# A minibinder against the flagellar protein FlgN

The binder covers a long, mostly helical face of FlgN, a flagellar protein from a gammaproteobacterium. This surface mixes aliphatic and aromatic side chains with acidic and basic ones. All structures and binding outcomes here are computed predictions, not measurements.

Target sequence: MTHHSTTTPSLETLEDLCTRICRTLDREHSVLRGSNGLVGQGVGDLEEIHEEKSEQIERLETLAKSPEATDEARAHPERAQHLREKIERCKQLQYRNHQVFSRIVAAQRRIITALRSSDDDISIYDRAGRTRDYGIGRLGDRA

Starting binder, 64 residues: MEEFEKILEVLKKLAKRYTKKEKKAAKGGGPATPEELENFENVQFLKLYVAFEMIFKIMYNEKQ

Co-folded model of the target and the binder:
Amino acid sequence: MTHHSTTTPSLETLEDLCTRICRTLDREHSVLRGSNGLVGQGVGDLEEIHEEKSEQIERLETLAKSPEATDEARAHPERAQHLREKIERCKQLQYRNHQVFSRIVAAQRRIITALRSSDDDISIYDRAGRTRDYGIGRLGDRA
Amino acid sequence: MEEFEKILEVLKKLAKRYTKKEKKAAKGGGPATPEELENFENVQFLKLYVAFEMIFKIMYNEKQ
């Protein structure tokens, strides 16, 4: 019952998941656009969204590896094309949110720089530019 | 395929560290730094990107 009942992954389940991801990304966009400077309340909202996205990503990975879902996609090209279009929309929304976030961080950086107008030393951009050396594409090196 | 899984595992561990750190620091009243917020967003962006690339490669058999 709880065991061996492999989820019956289907294109329908994956489509529904992508729809929910798009809604989560839309909510993220609203928080980013309505949040002035990413202060405490904006961080809390983003943390909530992060938890949702983590759950959705886990489900996405499981379904993506499912032979049943792959078989359905190959057997029903029209449905697979619809799913592809949803995924492309999700990718566009994620990219847009990432761009908006980068602009907000840059604006916040300018505010911090202005607050340190009499500081004769290091600016905050040096700190931000010197993020951890774990580049996005190589995060698995030192685990 | 196994490369994707390794990348996702690393990203999940990193996201867990940031979430735990963020919960404790933000509640303590320290404002999130731009660096911390940027790392959080980058991790989320990568996790979704990798998951979608997995779908395209496995389910659609595309070379991405």
């Amino acid at each position: 019952m709880t065991h061996h009942s492999t989820t019956t992954p289907s294109l329908e389940t994956l489509e529904d998941l992508c729809t929910r991801i798009c809604r989560t990304l839309d909510r993220e966009h609203s928080v980013l656009r309505g949040s002035n400077g990413l202060v405490g309340q904006g961080v809390g909202d983003l943390e909530e969204i992060h938890e949702e996205k983590s759950e959705q990503i886990e489900r996405l990975e499981t379904l993506a590896k499912s032979p049943e879902a792959t078989d359905e996609a190959r057997a029903h090209p029209e449905r697979a094309q619809h799913l592809r279009e949803k995924i492309e929309r999700c990718k566009q929304l994620q990219y847009r949110n990432h761009q908006v976030f980068s602009r907000i961080v840059a604006a916040q950086r300018r505010i911090i720089t202005a607050l340190r107008s009499s500081d004769d030393d290091i600016s905050i951009y040096d700190r931000a530019g010197r993020t951890r050396d774990y580049g996005i594409g190589r995060l698995g090196d030192r685990a | 395929m196994e490369e994707f899984e390794k990348i996702l595992e690393v990203l999940k561990k990193l996201a867990k560290r940031y979430t735990k750190k963020e919960k404790k620091a933000a509640k303590g009243g320290g404002p999130a730094t731009p660096e911390e917020l940027e790392n959080f967003e980058n991790v989320q962006f990568l996790k979704l990107y990798v998951a979608f690339e997995m779908i395209f490669k496995i389910m659609y058999n595309e070379k991405q």

The binder initially meets the target mainly through its third helix. Each round mutates the parent, meaning the best binder so far, and is judged against it.

## Round 1: p.Lys23Arg and p.Pro34Leu

Together, p.Lys23Arg and p.Pro34Leu are expected to help, and both are carried forward. Early in helix 3, Leu34 meets target Leu38 and Val105, whereas proline lay against Gln108 and Ile112. In helix 2, lysine only grazed target Glu51, and Arg23 finds no steady partner. Leucine's hydrophobic fit is the likelier explanation, though neither mutation is tested alone.

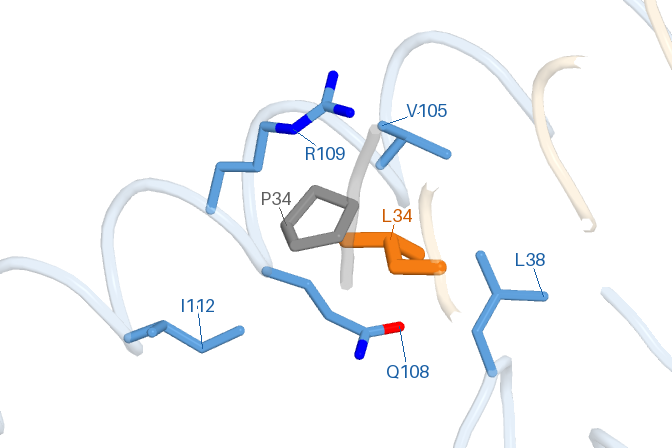
Binder p.Pro34Leu near target Leu38, Val105, Gln108 and Ile112, with the old side chain gray, the new one orange and target residues blue. The close-ups each come from a single predicted structure, whose polar contacts are dashed; the text follows the consensus of the predictions, so the two can differ.

## Round 2: p.Leu34Met and p.Glu41Thr

With p.Leu34Met and p.Glu41Thr, the design scores below the parent. Methionine trades target Leu38 and Val105 for Gln108. In helix 3, Thr41 escapes the like charge of target Glu28 but gives up glutamate's salt bridge to Lys53 and hydrogen bond to His98. Either loss could matter.

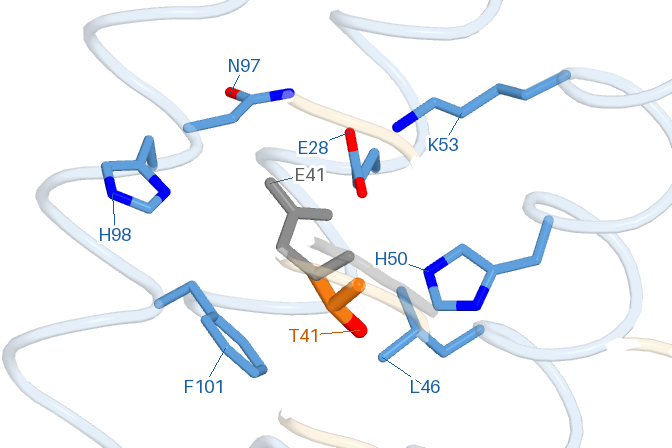
Binder p.Glu41Thr among target Glu28, His50, Lys53, His98 and Phe101.

## Round 3: p.Leu37Phe

The mutation p.Leu37Phe is expected to hurt. Leucine in helix 3 touches target Leu38 and Val43; the ring keeps Leu38 and reaches Leu46, His50 and Phe101. However, binder Ala32 loses target Glu47 and binder Leu34 loses target Leu38, suggesting that the added bulk displaces its neighbors.

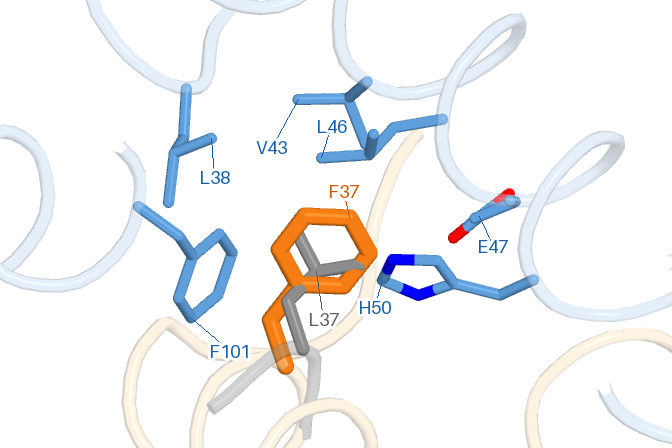
Binder p.Leu37Phe with target Leu38, Val43, Leu46, His50 and Phe101.

## Round 4: p.Phe45Leu and p.Phe52Trp

Combining p.Phe45Leu and p.Phe52Trp gives a much poorer predicted binder. In the parent's third helix, Phe45 rests against target Gln94, Tyr95 and His98, and Phe52 nestles among Leu60, Ile87, Cys90 and Lys91. The variant cannot be placed reliably, so lost aromatic surface at 45 and crowding at 52 are only conjectures.

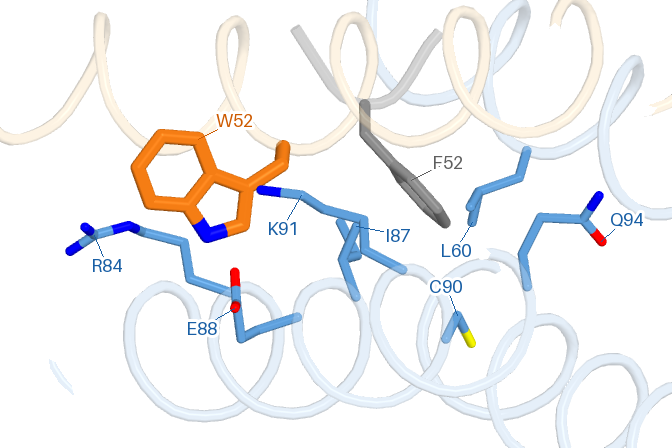
Binder p.Phe52Trp with target Leu60, Ile87, Cys90 and Lys91.

## Round 5: p.Arg23Phe and p.Leu48Tyr

The variant carrying p.Arg23Phe and p.Leu48Tyr scores far below the parent. Phe23 gains contact with target Glu47. Midway along helix 3, Tyr48 retains leucine's target partners Ile21, Ile57 and Gln94, adding Lys53 and a hydrogen bond to Gln56. Binder Leu34, Gln44 and Phe45 each lose an interaction, so tyrosine may be too large here.

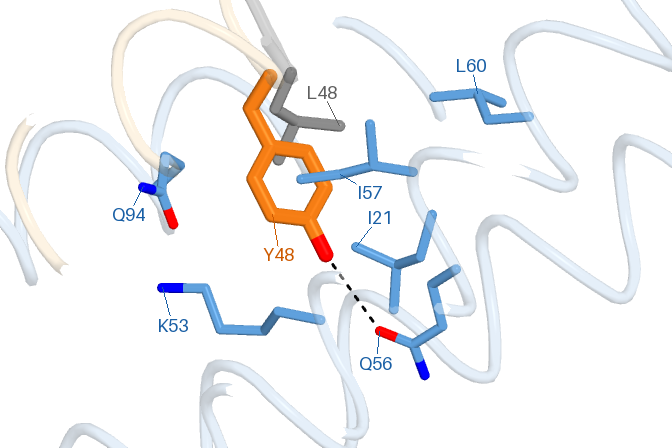
Binder p.Leu48Tyr with target Ile21, Lys53, Gln56, Ile57 and Gln94.

## Round 6: p.Met59Ile

On its own, p.Met59Ile yields a poorer predicted binder. Near the end of helix 3, methionine reaches target Leu14, Ala64, Ala69 and Thr70, while isoleucine merely brushes Ala73, Ala80 and Leu83. The shorter, branched side chain probably cannot follow methionine into this site.

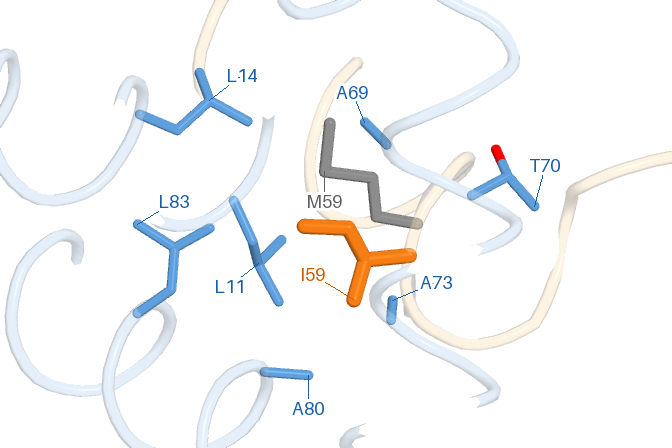
Binder p.Met59Ile with target Leu14, Ala69, Thr70, Ala73, Ala80 and Leu83.

## Round 7: p.Lys20Phe

With p.Lys20Phe, the design scores about level with the parent, which is retained. Lysine in helix 2 has no lasting partner, whereas the ring lies against target Glu47 and His50. Binder Phe40 meanwhile loses target His50, so the gain may amount to an exchange.

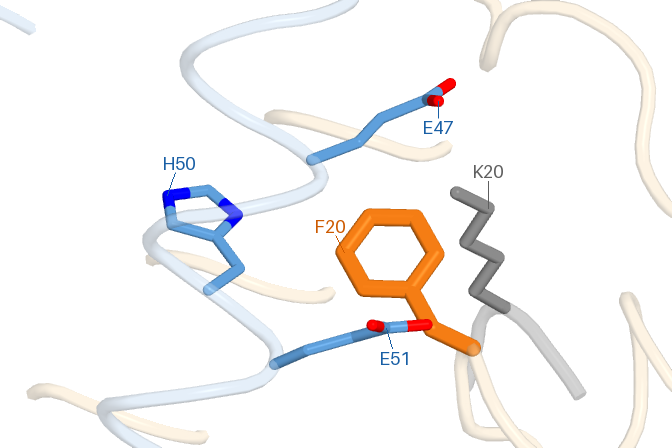
Binder p.Lys20Phe beside target Glu47, His50 and Glu51.

## Round 8: p.Lys20Arg and p.Lys47Ala

The pair p.Lys20Arg and p.Lys47Ala makes a better predicted binder and becomes the parent. Unlike lysine, Arg20 engages the target's acidic patch, touching Glu47 and forming a salt bridge and backbone hydrogen bond with Glu51. In helix 3, Ala47 keeps lysine's contact with target Ile57. Binder Lys12 also gains a salt bridge to target Glu58. Charge pairing plausibly contributes, but the mutations cannot be separated.

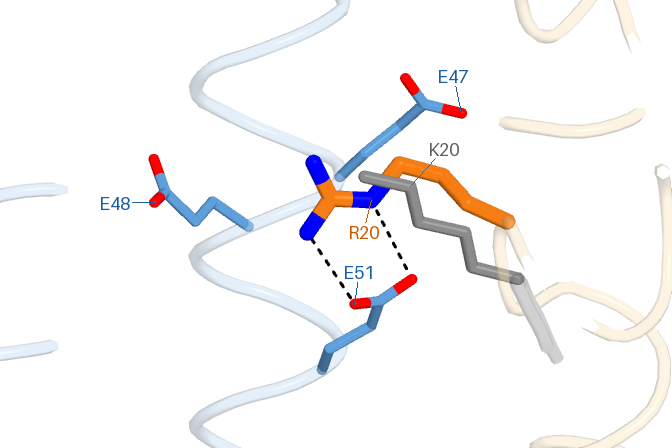
Binder p.Lys20Arg beside target Glu47, Glu48 and Glu51.

## Round 9: p.Ala47Val and p.Met59Glu

Introducing p.Ala47Val and p.Met59Glu is expected to hurt substantially. Valine still meets target Ile57, but Glu59 abandons Leu14, Ala69 and Thr70 for Ala80 and Arg84. A charge probably suits methionine's largely nonpolar site badly, although valine may share the blame.

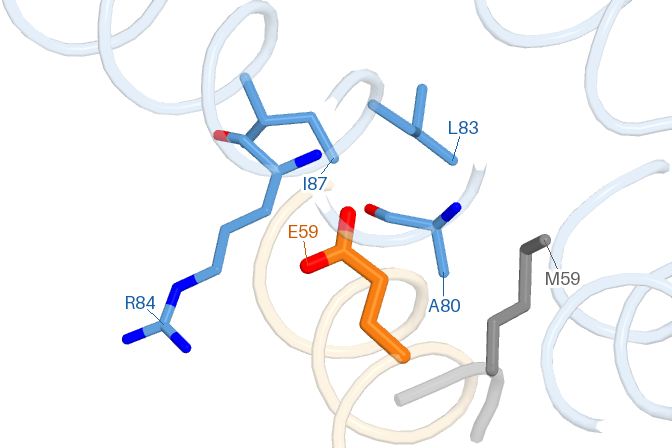
Binder p.Met59Glu near target Ala80 and Arg84, with the old binder laid onto the new pose.

## Round 10: p.Glu41Leu and p.Glu53Ile

The design with p.Glu41Leu and p.Glu53Ile scores below the parent. Leu41 touches target His50 and Phe101 but cannot reproduce glutamate's bonds to His50, Lys53 and His98. Farther along helix 3, Ile53 forfeits the salt bridge to target Lys91 and gains nothing steady. As in round 2, removing acid near target lysines may be costly.

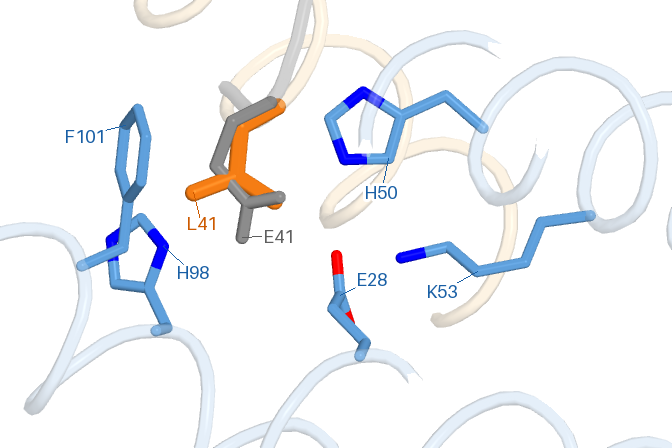
Binder p.Glu41Leu among target His50, Lys53, His98 and Phe101.

## Round 11: p.Thr19Tyr and p.Phe40Asn

A poorer predicted binder results from p.Thr19Tyr with p.Phe40Asn. Loop residue 19 keeps target Glu51 and adds a hydrogen bond to Ser54. In helix 3, Asn40 hydrogen-bonds to target His50 but loses phenylalanine's contact with Glu51. Binder Arg20 also loses its salt bridge to target Glu51, so the new bonds may not repay what they disrupt.

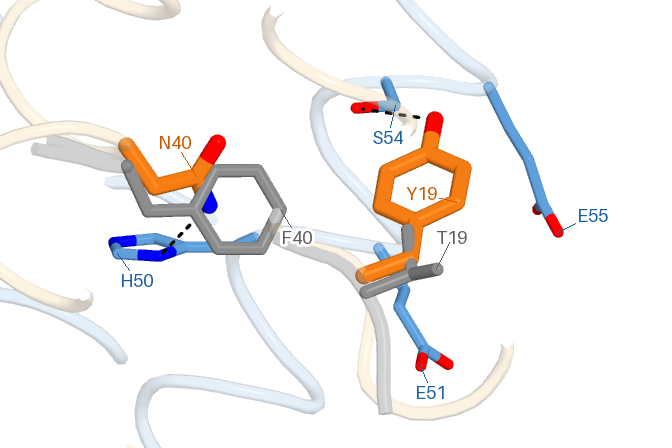
Binder p.Thr19Tyr and p.Phe40Asn with target His50, Glu51 and Ser54.

## Round 12: p.Ala51Leu

The single mutation p.Ala51Leu scores above the parent and is carried forward. Alanine in helix 3 reaches only target Leu60, while leucine spans Ile57, Leu60 and Glu61. It appears to fill spare room over a hydrophobic patch, outweighing the loss of binder Lys12's salt bridge to target Glu58.

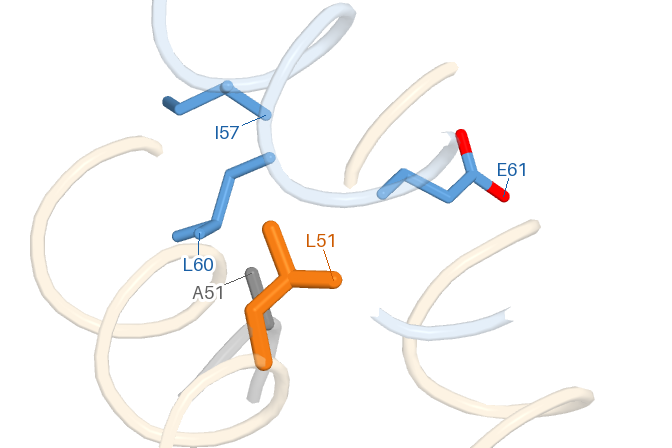
Binder p.Ala51Leu with target Ile57, Leu60 and Glu61.

## Round 13: p.Arg23Lys and p.Phe52Leu

Pairing p.Arg23Lys with p.Phe52Leu produces a far poorer predicted binder. Arg23 now forms a salt bridge with target Glu47 in the parent, and lysine preserves it. Leu52 keeps target Ile87, Cys90 and Lys91 but no longer reaches Leu60. An underfilled site at 52 seems the more likely cause.

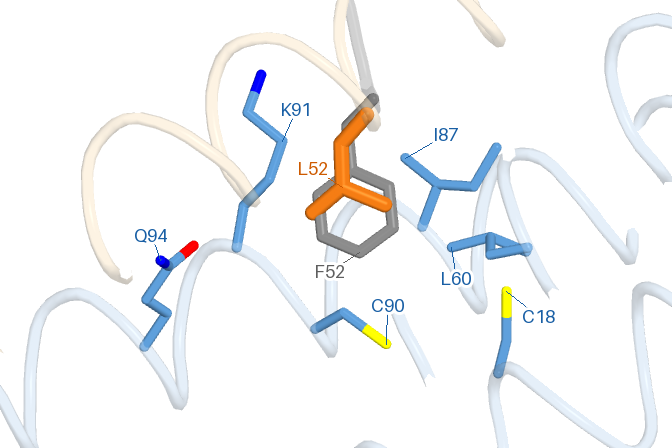
Binder p.Phe52Leu with target Leu60, Ile87, Cys90 and Lys91.

## Round 14: p.Phe40Ile

By itself, p.Phe40Ile is expected to hurt. Both side chains touch target His50, and binder Gln44 loses a hydrogen bond to target Ser54. The contacts explain little, though a flat ring may suit histidine better than isoleucine or asparagine does.

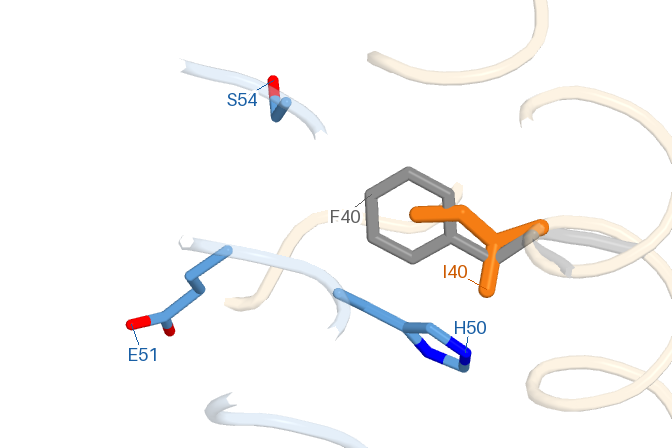
Binder p.Phe40Ile beside target His50, Glu51 and Ser54.

## Round 15: p.Glu22Leu and p.Ile55Val

With p.Glu22Leu and p.Ile55Val, the binder scores below the parent. In helix 2, Leu22 meets target Glu47 where glutamate had no steady partner, but binder Ala32 loses that same residue. In helix 3, Val55 retains target Ala64 while losing Leu60 and Ile87. Both displacement and shortened hydrophobic reach are plausible costs.

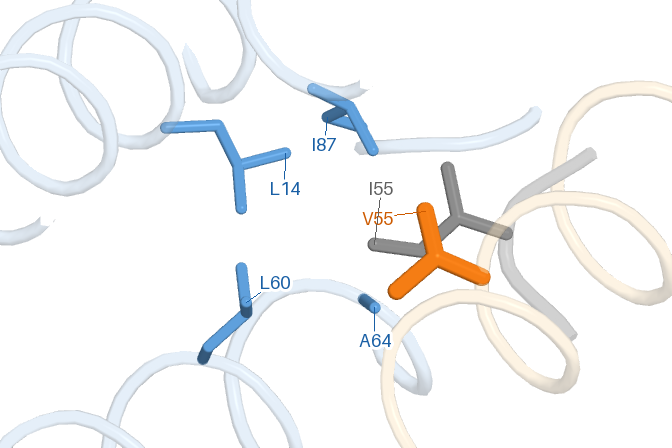
Binder p.Ile55Val with target Leu60, Ala64 and Ile87.

## Round 16: p.Ile58Arg and p.Met59Ile

Jointly, p.Ile58Arg and p.Met59Ile are expected to make little difference, and the parent stays. Ile59 keeps only target Ala69 of methionine's partners. Position 58, formerly against target Thr70 and bonded to Arg74, now hydrogen-bonds to Thr70 and the backbone of Ala64 and Lys65. Since p.Met59Ile alone was unfavorable in an earlier parent, arginine may be compensating.

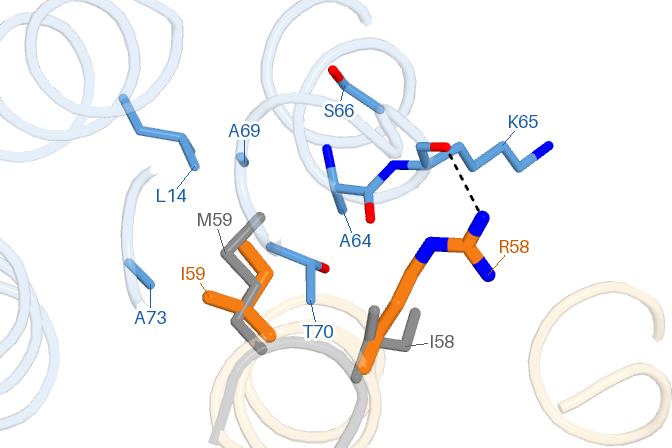
Binder p.Ile58Arg and p.Met59Ile with target Leu14, Ala64, Lys65, Ala69 and Thr70.

## Round 17: p.Leu51Pro and p.Phe52Lys

The combination of p.Leu51Pro and p.Phe52Lys scores far below the parent. The replaced residues both touch target Leu60, with Leu51 also covering Ile57 and Phe52 covering Ile87. The variant has no dependable modelled placement. Proline could disrupt helix 3, and lysine would bring charge into a hydrophobic site beside target Lys91.

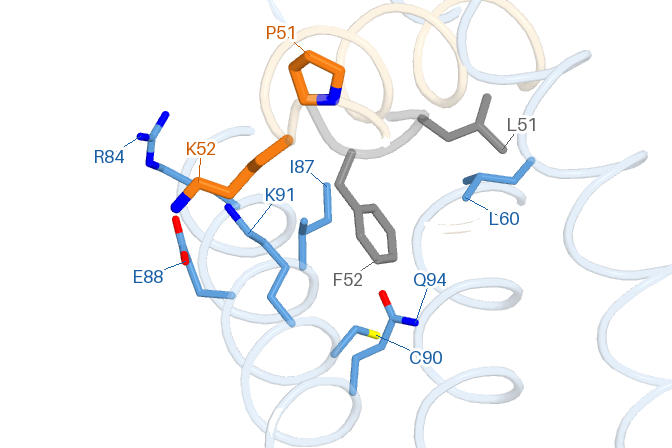
Binder p.Leu51Pro and p.Phe52Lys near target Leu60, Ile87 and Lys91, with the variant laid onto the earlier design's pose.

## Round 18: p.Leu8Arg

The mutation p.Leu8Arg gives a poorer predicted binder. Leucine in helix 1 rests against target Glu61. Arginine forms a salt bridge there but also approaches the positive target Lys65, with which binder Met54 loses contact. Repulsion may outweigh the new pairing.

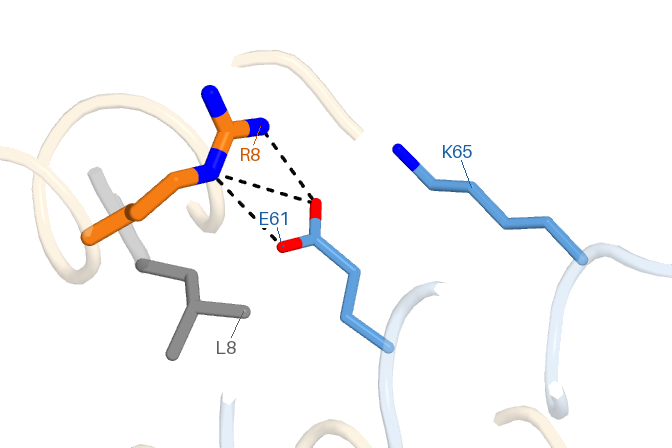
Binder p.Leu8Arg near target Glu61 and Lys65, with the old binder laid onto the new pose.

## The final design and what FlgN favors

The best design comes from round 12 and carries p.Lys20Arg, p.Lys23Arg, p.Pro34Leu, p.Lys47Ala and p.Ala51Leu. It is a far better predicted binder than the start, with a confidently modelled interface.

Final sequence: MEEFEKILEVLKKLAKRYTRKERKAAKGGGPATLEELENFENVQFLALYVLFEMIFKIMYNEKQ

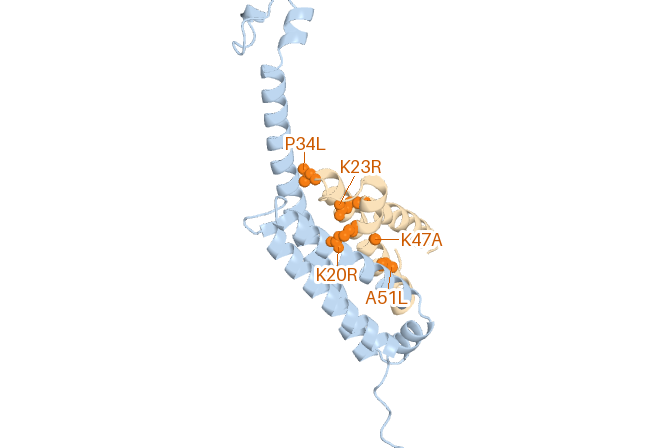
The whole final complex, with the target pale blue, the binder pale orange and side chains that differ from the start as orange spheres.

The predictions favor a closely fitted hydrophobic face on binder helix 3. Binder Leu48, Leu51, Phe52 and Ile55 together cover target Ile57, Leu60 and Ile87, while flexible Met59 reaches toward target Leu14. Single mutations support leucine at binder positions 8, 37 and 51, phenylalanine at 40 and methionine at 59. Every replacement of binder Phe52 accompanies a large predicted loss, although always alongside another mutation.

Around this core, the predictions favor complementary charges: binder Arg20 and Arg23 facing target Glu51 and Glu47, and binder Glu41 and Glu53 facing target Lys53 and Lys91. These preferences, like those for binder Leu34, Phe45, Ala47, Leu48 and Ile55, rest largely on paired mutations.

The predictions argue against larger rings at binder positions 37 and 48, shorter side chains at 52 and 55, charge at 52 or 59, proline within helix 3, and arginine at 8. A new contact is no sure gain, especially when neighboring residues lose theirs.